A helical surface rich in glutamate poses a double problem for a binder: its carboxylates give up water reluctantly, while the leucine and isoleucine side chains between them offer nonpolar surface to cover. The flagellar protein FliJ from Leptospira interrogans presents such a site, here to a nanobody. All structures and outcomes described are computed predictions and may not reflect real binding.

Target sequence: MKRFQFSLEPVLNLRKKKEDEKLKAFSKVAGEINQIRNSILENEKQIEHLTGESHTLHGASLRDYQLHQGYIRSLITKNENLESDIENRKSELDSKRADLILAQKDRKILEILKENQYKDYKRLYFKKKIRTRRTLQSTKIH

Starting nanobody: QVQLQESGGGLVQPGGSLRLSCAASGTGGKIYTAGWYRQAPGKERELVASIFSGGRTRYAESVEGRFTISRDNVKNTLYLQMNSLKPEDTAMYYCRDRRTNSWGQGTQVTVSS

Backbone model:
Amino acid sequence: MKRFQFSLEPVLNLRKKKEDEKLKAFSKVAGEINQIRNSILENEKQIEHLTGESHTLHGASLRDYQLHQGYIRSLITKNENLESDIENRKSELDSKRADLILAQKDRKILEILKENQYKDYKRLYFKKKIRTRRTLQSTKIH
Amino acid sequence: QVQLQESGGGLVQPGGSLRLSCAASGTGGKIYTAGWYRQAPGKERELVASIFSGGRTRYAESVEGRFTISRDNVKNTLYLQMNSLKPEDTAMYYCRDRRTNSWGQGTQVTVSS
């Protein structure tokens, strides 16, 4: 009995490659969103810290106070823009997730078929092994 | 500039609840990055709760789990839901818009034992 060979192995390999491409595309967008989220969190920490400092600016000139408040305002505005960037990227992330899910399903269909064919192959191999051993035993007995 | 008006304060028994509102008006735009502060007699004004443009919130340890800050962007109004009130929560409560560094005039909350 010949060793197991899955006739659709080349198609399975192609589907694995496509799944990997979709995973990379999804991961890239997810990573970009995560980087933006981390920037927002860092800016929020700065806003909180600098806002606490504003009532400790004793003796500061009006110009210094205005520069301090301007910087706080710039961080707030920057975060509003970054939140918008995340929102704009959500549809792209959802699209990449959907592409990945479909590619995973396509690959899994063939993995299940391969597994079922292997189970059938093992069943036939075991039957032939038993039959061959019985035949050899019969011819040696006599 | 943003003009802020607090409301909803009053006298309440311990364990009670109040909801403070802070209506924002004027030419200063939406109140997105803001907070609630309080000042008890003889004490410095302290931060109670913060909300950021993305909706993230932060709370002082003394009120976490009991107070909830929220924002209605349509009404341009900031809220502070205060539950399980304690006499220690007695103070004048102020809202603050961080973009313009604008403060409201305050609303008194008194929790009597």

Numbering is sequential along each chain rather than by an antibody scheme. Each candidate carries replacements in the nanobody and is compared with the parent, the best design up to that point.

In the starting model, CDR1 rests Thr33 against target Ile76. CDR2 places Ser50, Phe52 and Arg56 along the target stretch from Leu41 to Glu48. In CDR3, Arg98 and Arg99 form salt bridges with target Glu48 and Glu80, respectively, and Asn101 reaches target Tyr65 and Gln69.

## Candidate 1: G54Q and R96K

Following G54Q and R96K, the complex is predicted to be far less stable, and no reliable pose emerges. In the parent, Gly54 in CDR2 only grazes target Glu83, and Arg96 in CDR3 only grazes target Thr51 and Ser54. Such marginal contacts do not explain the loss, although glutamine could crowd the loop or restrict its backbone.

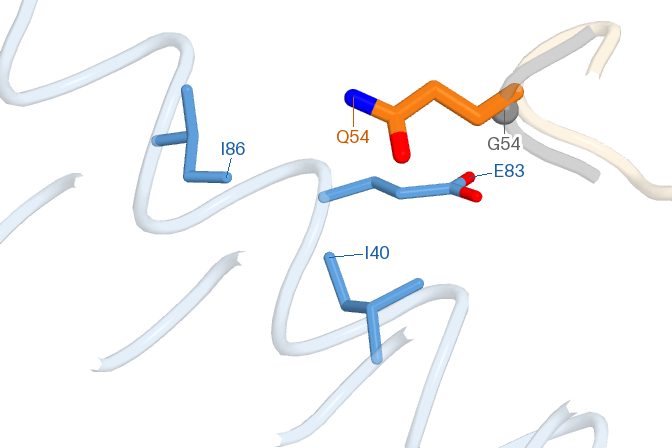
G54Q near target Ile40, Glu83 and Ile86, with the old side chain gray, the new one orange and target residues blue. Throughout, dashed lines are the polar contacts of just the one model drawn; the text goes by what most predictions agree on, which may be fewer bonds.

## Candidate 2: R56N and R98G

The expectation is that R56N with R98G weakens binding. The arginines' salt bridges to target Glu44 and Glu48 disappear, and the nanobody adopts a different pose. Asn56 now hydrogen-bonds to target Asp64 and leans on Leu67, while Gly98 skims target Glu53, Ser54, Leu57 and His58. Removing both positive charges plausibly loosens the hold on the original acidic patch.

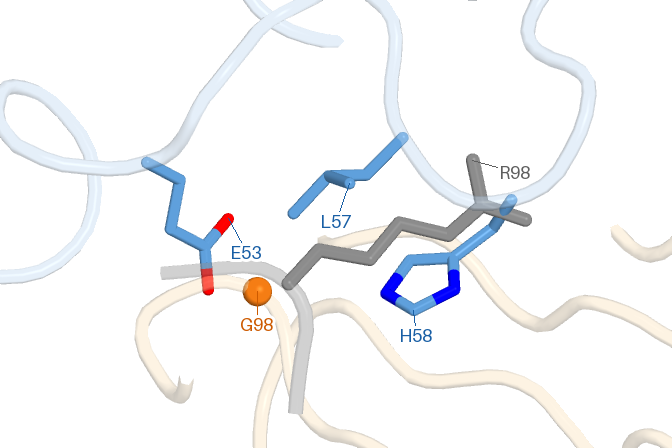
R98G with target Glu53, Leu57 and His58, the old binder laid onto the new pose.

## Candidate 3: T33F and G54S

The interaction made by the T33F/G54S variant is predicted to lose much of the parent's strength, leaving its placement uncertain. Thr33 already lies against target Ile76, so a phenyl ring may not fit there. The simultaneous serine, at a position bordering target Glu83, prevents a firm attribution.

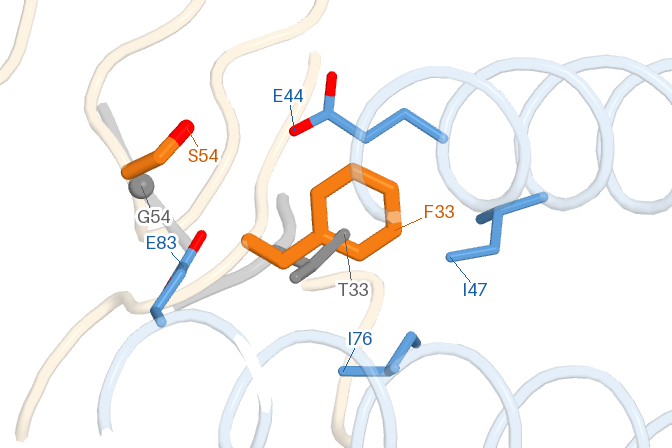
T33F and G54S with target Glu44, Ile47, Ile76 and Glu83.

## Candidate 4: R58L and R98N

With R58L and R98N, the modelled complex is much less stable and has no dependable geometry. In the parent, Arg98 pairs with target Glu48 and touches Thr51, while Arg58 in CDR2 lies at the edge of the same glutamate. Two shorter, neutral residues may leave that carboxylate poorly compensated.

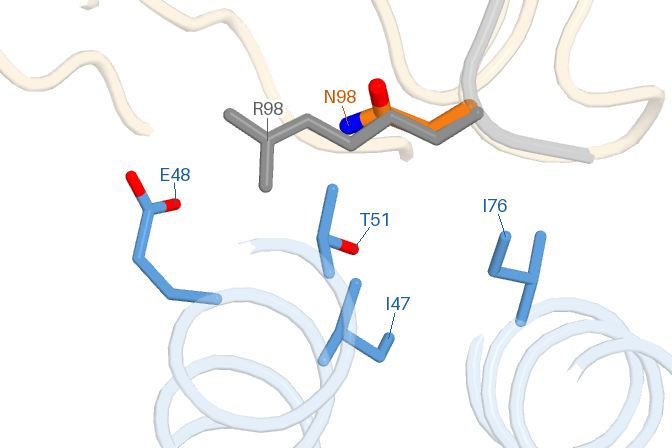
R98N with target Ile47, Glu48, Thr51 and Ile76, the variant laid onto the parent's pose.

## Candidate 5: S50N and R56K

S50N with R56K is expected to weaken binding sharply, and the nanobody cannot be placed with confidence. The parent's Ser50 hydrogen-bonds to target Glu48, and its Arg56 bridges to Glu44 while lying against Leu41. Both replacements look conservative, but asparagine needs more room than serine, and lysine lacks arginine's flat, multidentate guanidinium group.

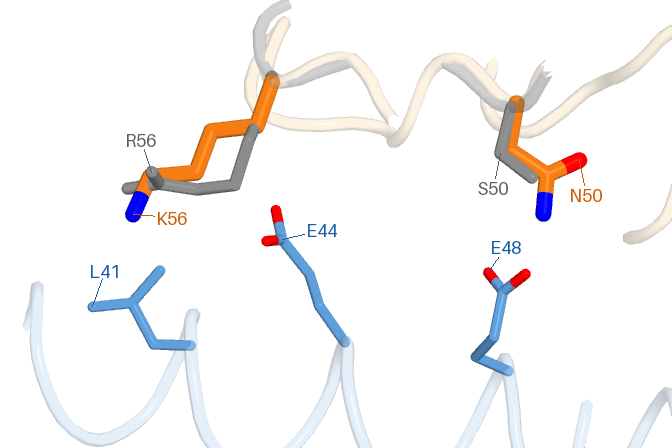
R56K and S50N with target Leu41, Glu44 and Glu48, the variant laid onto the parent's pose.

## Candidate 6: S50R and F52Y

The S50R/F52Y variant is predicted to interact far more weakly than the parent, with no convincing pose. Arginine complements target Glu48 in charge but may be too long for a place where serine already reaches it. Tyrosine adds a hydroxyl to the ring that lies against target Glu44 and Ile47. Either could disturb the fit.

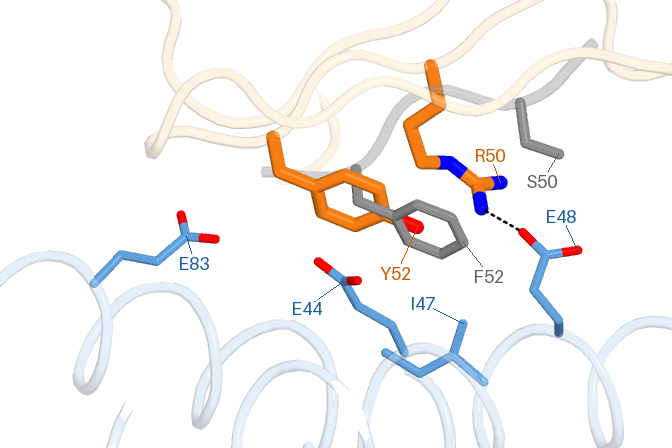
F52Y and S50R with target Glu44, Ile47, Glu48 and Glu83.

## Candidate 7: S53F and R99W

After S53F and R99W, computed stability falls steeply and the pose is unresolved. Ser53 in CDR2 is only loosely associated with target Asn79, Glu80 and Glu83. Arg99, however, lies along target Arg73 and Ile76, hydrogen-bonds to Thr77 and forms a salt bridge with Glu80. Tryptophan cannot reproduce that combination, making it the likelier cause.

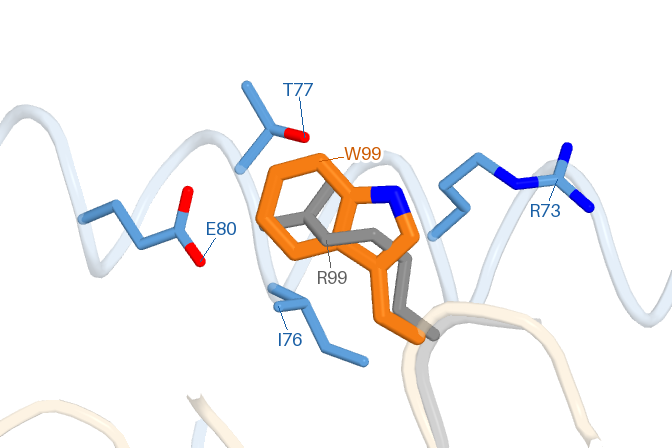
R99W with target Arg73, Ile76, Thr77 and Glu80, the variant laid onto the parent's pose.

## Candidate 8: F52D and G54H

The prediction is that F52D with G54H greatly weakens binding, and no trustworthy arrangement is found. Aspartate removes the ring covering target Ile47 and would bring a negative charge close to target Glu44, both plausible penalties. Histidine also adds bulk near target Glu83.

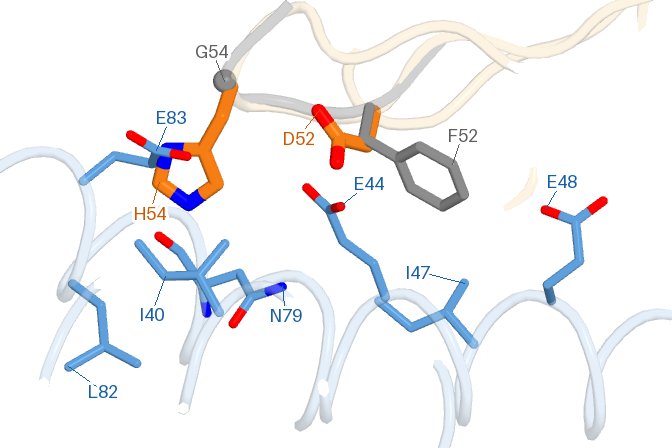
F52D and G54H with target Ile40, Glu44, Ile47, Glu48, Asn79, Leu82 and Glu83, the variant laid onto the parent's pose.

## Candidate 9: F52Y and R58S

The modelled interaction of the F52Y/R58S variant falls far below the parent's, again without a settled pose. Serine gives up Arg58's slight contact with target Glu48. F52Y has now accompanied two large losses, suggesting that a hydroxyl is unwelcome beside target Glu44 and Ile47, although it is never tested alone.

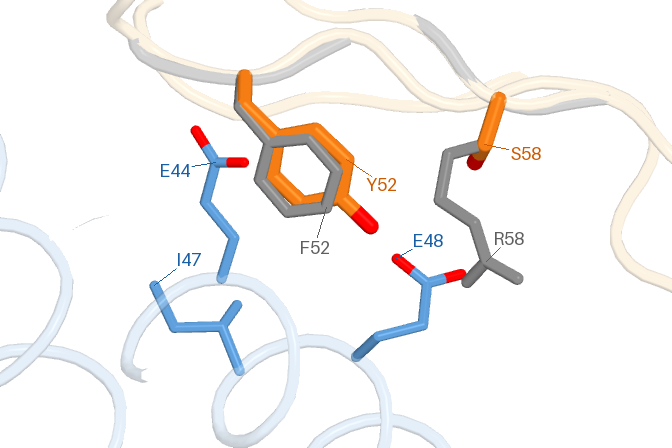
F52Y and R58S with target Glu44, Ile47 and Glu48, the variant laid onto the parent's pose.

## Candidate 10: S50R and R99Y

Following S50R and R99Y, the complex is predicted to be much less stable, and its geometry is undetermined. Tyrosine at 99 can donate a hydrogen bond but cannot form a salt bridge with target Glu80. Arginine at 50 may again be oversized beside target Glu48, and the two effects cannot be separated.

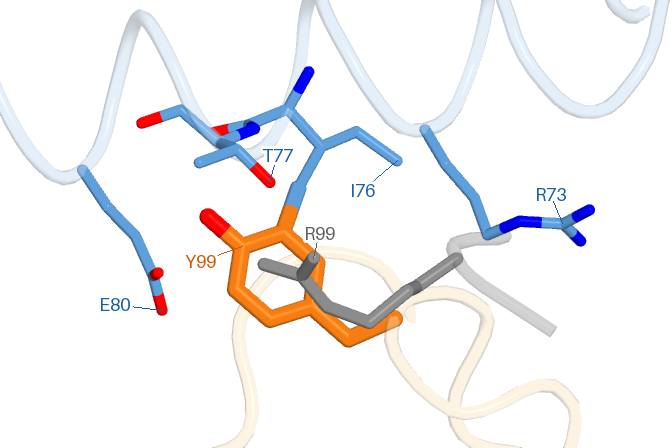
R99Y with target Arg73, Ile76, Thr77 and Glu80.

## Candidate 11: Y32T and N101D

Y32T with N101D is expected to strengthen binding. Where Tyr32 in CDR1 only brushes target Glu80, the shorter threonine sits against it and forms a hydrogen bond. Asp101 keeps the hydrogen bond to target Tyr65 but has less contact with Gln69.

The nanobody's Arg98 trades its salt bridge with target Glu48 for a hydrogen bond to Gln69 and contact with Ile72, while its Arg58 closes on Glu48. The gain may come from either replacement or from this rearrangement. Both are carried forward in the new parent.

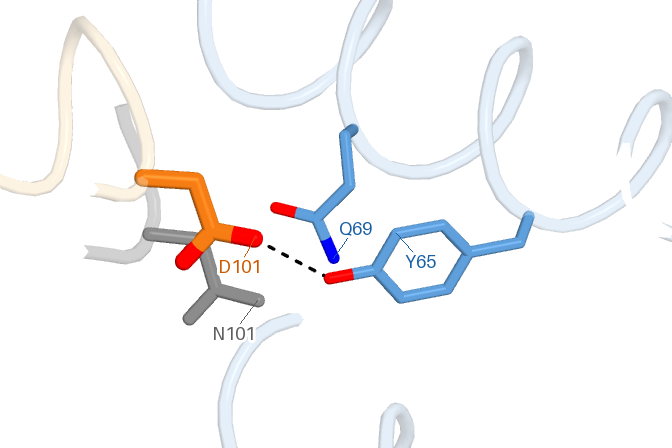
N101D with target Tyr65 and Gln69.

## Candidate 12: S53V and D101I

The interaction made by the S53V/D101I variant is predicted to lose strength against the parent. Val53 makes closer contact with target Asn79 and Glu80, and Ile101 lies against target Tyr65 and Gln69, but the hydrogen bond to Tyr65 is gone.

Arg98 returns to target Glu48, leaving Gln69 and Ile72. Arg58 loses its salt bridge to target Glu48, and Arg56 gains one to target Glu83. Added nonpolar contact on these polar residues apparently does not repay what is lost.

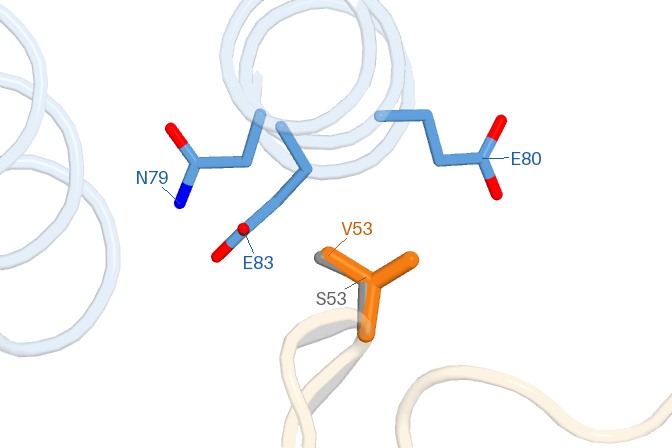
S53V with target Asn79, Glu80 and Glu83.

## Candidate 13: G54S and R98Y

With G54S and R98Y, the modelled complex is more stable. Unlike glycine, Ser54 hydrogen-bonds to target Glu44, and it also makes a backbone hydrogen bond with target Glu83. Tyr98 stays against target Thr51 and has a backbone hydrogen bond with Gln69, but gives up arginine's hydrogen bond to Thr51 and contact with Ile72.

Arg96 gains a hydrogen bond to the backbone of target Thr51, and Arg99 settles against target Ile76. Neither replacement is isolated, and both pass into the new parent. Serine's acceptance here points to T33F as the likelier problem in candidate 3, though the background differs.

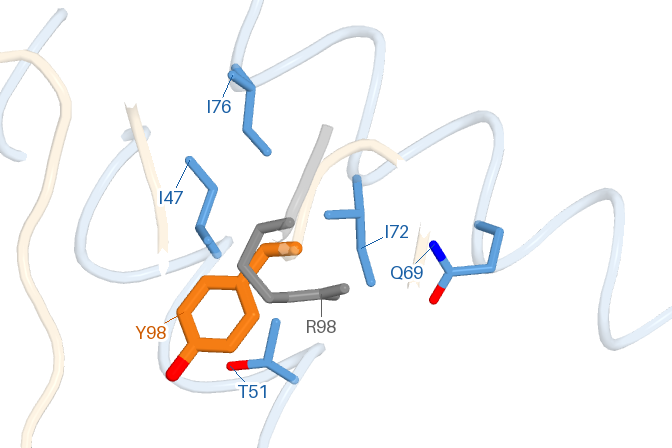
R98Y with target Ile47, Thr51, Gln69, Ile72 and Ile76.

## Candidate 14: S53F and S54G

The expectation is that S53F with S54G leaves binding about unchanged. The hydrogen bonds from both serines disappear, as does that from Thr32 to target Glu80. In apparent compensation, Phe53 lies across target Glu80 and Glu83, the nanobody's Leu47 and Ser50 engage target Glu48, and Arg96 presses against target Thr51. The parent is retained. Tolerance of Phe53 here further implicates R99W in candidate 7.

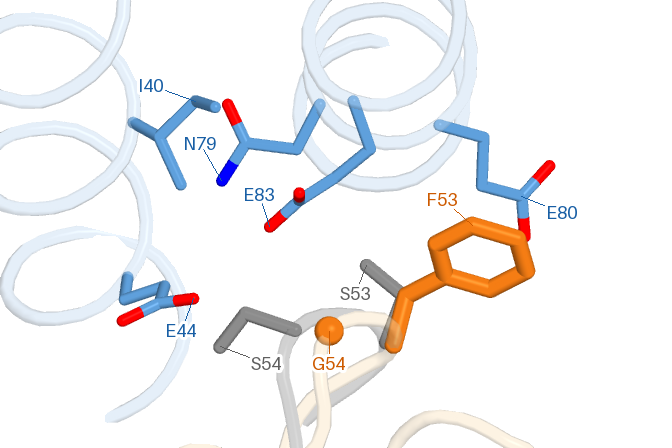
S53F and S54G with target Ile40, Glu44, Asn79, Glu80 and Glu83.

## Candidate 15: F52K and R56L

The F52K/R56L variant is predicted to interact far more weakly than the parent and yields no credible pose. Lysine removes the ring from target Glu44 and Ile47. Leucine could still meet target Leu41 but cannot form a salt bridge with Glu44. The nonpolar and cationic side chains in this pair thus appear not to be interchangeable.

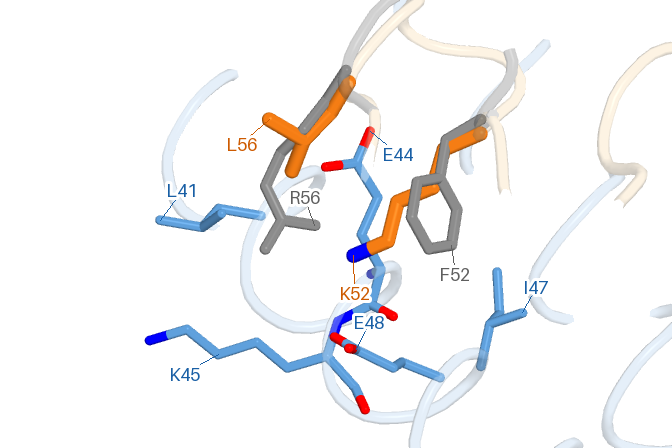
F52K and R56L with target Leu41, Glu44, Lys45, Ile47 and Glu48, the variant laid onto the parent's pose.

## Candidate 16: R96K and D101E

Following R96K and D101E, the complex is predicted to be about equally stable. Lys96 keeps the hydrogen bond to the backbone of target Thr51 and adds one to its side chain. The longer Glu101 remains against target Gln69 but exchanges Tyr65 for hydrogen bonds to target Thr51 and Ser54.

The nanobody's Leu47 and Ser50 engage target Glu48, Tyr98 takes over from Phe52 at target Ile47, and Arg99 loses its bond to target Thr77. The parent stands. Lysine's tolerance here casts suspicion on G54Q in candidate 1.

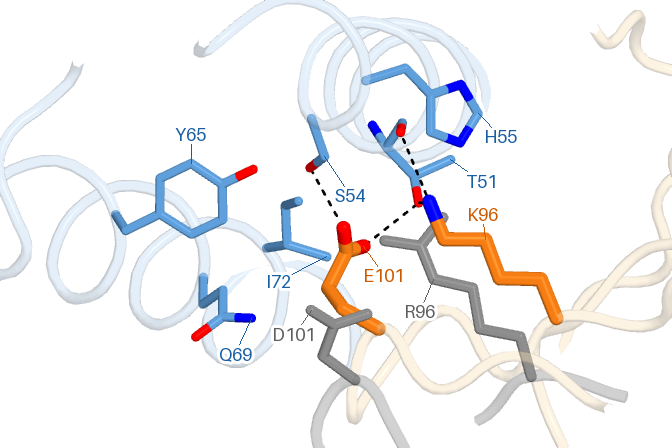
D101E and R96K with target Thr51, Ser54, His55, Tyr65, Gln69 and Ile72.

## Candidate 17: T33G and R96L

T33G with R96L is expected to weaken binding severely, leaving no well-defined pose. Glycine removes the side chain that meets target Ile76, and leucine's side chain cannot donate a hydrogen bond to the backbone of target Thr51, as arginine and lysine do. Either loss could be responsible.

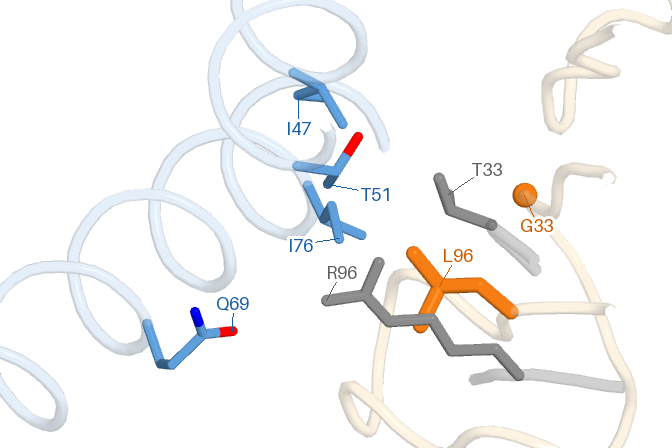
R96L and T33G with target Ile47, Thr51, Gln69 and Ile76, the variant laid onto the parent's pose.

## Candidate 18: T32R and R58Y

The interaction made by the T32R/R58Y variant is predicted to keep roughly the parent's strength. Despite its charge, Arg32 only skirts target Glu80, and threonine's hydrogen bond is lost. Tyr58 remains against target Glu48 without the salt bridge.

Arg96 loses its bond to target Thr51, and Arg99 its contacts with target Arg73 and Thr77. New framework contacts may offset this: the nanobody's Tyr37, Glu44 and Leu47 reach target Thr51, Ser54 and Gly52, respectively. The parent is kept.

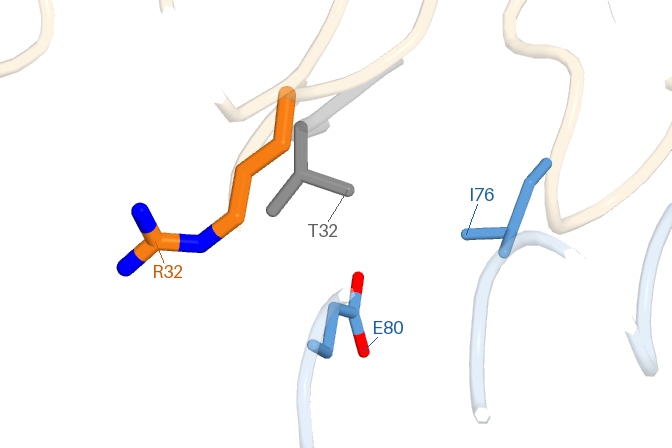
T32R with target Ile76 and Glu80.

## The resulting design

The best design overall is candidate 13, which carries Y32T, G54S, R98Y and N101D. It is predicted to bind far better than the starting nanobody, although confidence in its interface is only moderate.

Final sequence: QVQLQESGGGLVQPGGSLRLSCAASGTGGKITTAGWYRQAPGKERELVASIFSSGRTRYAESVEGRFTISRDNVKNTLYLQMNSLKPEDTAMYYCRDYRTDSWGQGTQVTVSS

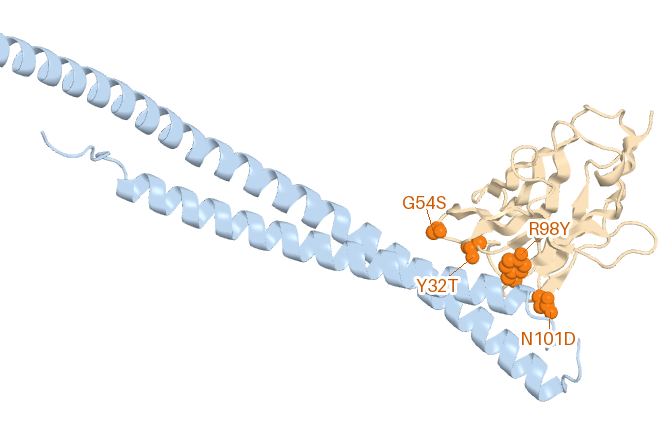
The whole final complex, with the target pale blue, the binder pale orange and side chains that differ from the start shown as orange spheres.

Because every replacement comes in a pair, preferences at single positions are inferences. The predictions favor a core of phenylalanine at nanobody position 52 over target Ile47, compact threonine at 33 against target Ile76, and arginines at 56 and 99 that pair with target Glu44 and Glu80 while covering nearby nonpolar side chains. Every candidate altering one of these, or the small Ser50, fares worse.

Around that core, they favor small hydroxyl-bearing residues at 32, 53 and 54 for target Glu80, Glu83 and Glu44, although alternatives can break even. Long cationic donors at 96 and tyrosine at 98 suit target Thr51, arginine or tyrosine at 58 suits target Glu48, and a hydrogen-bond acceptor at 101 suits the region of target Tyr65 and Gln69. The predictions disfavor aromatics at 99, polar or charged replacements at 52, added bulk at 33 or 50, glutamine or histidine at 54, and removing both arginines from the pairs 56 and 98 or 58 and 98 in favor of short neutral residues.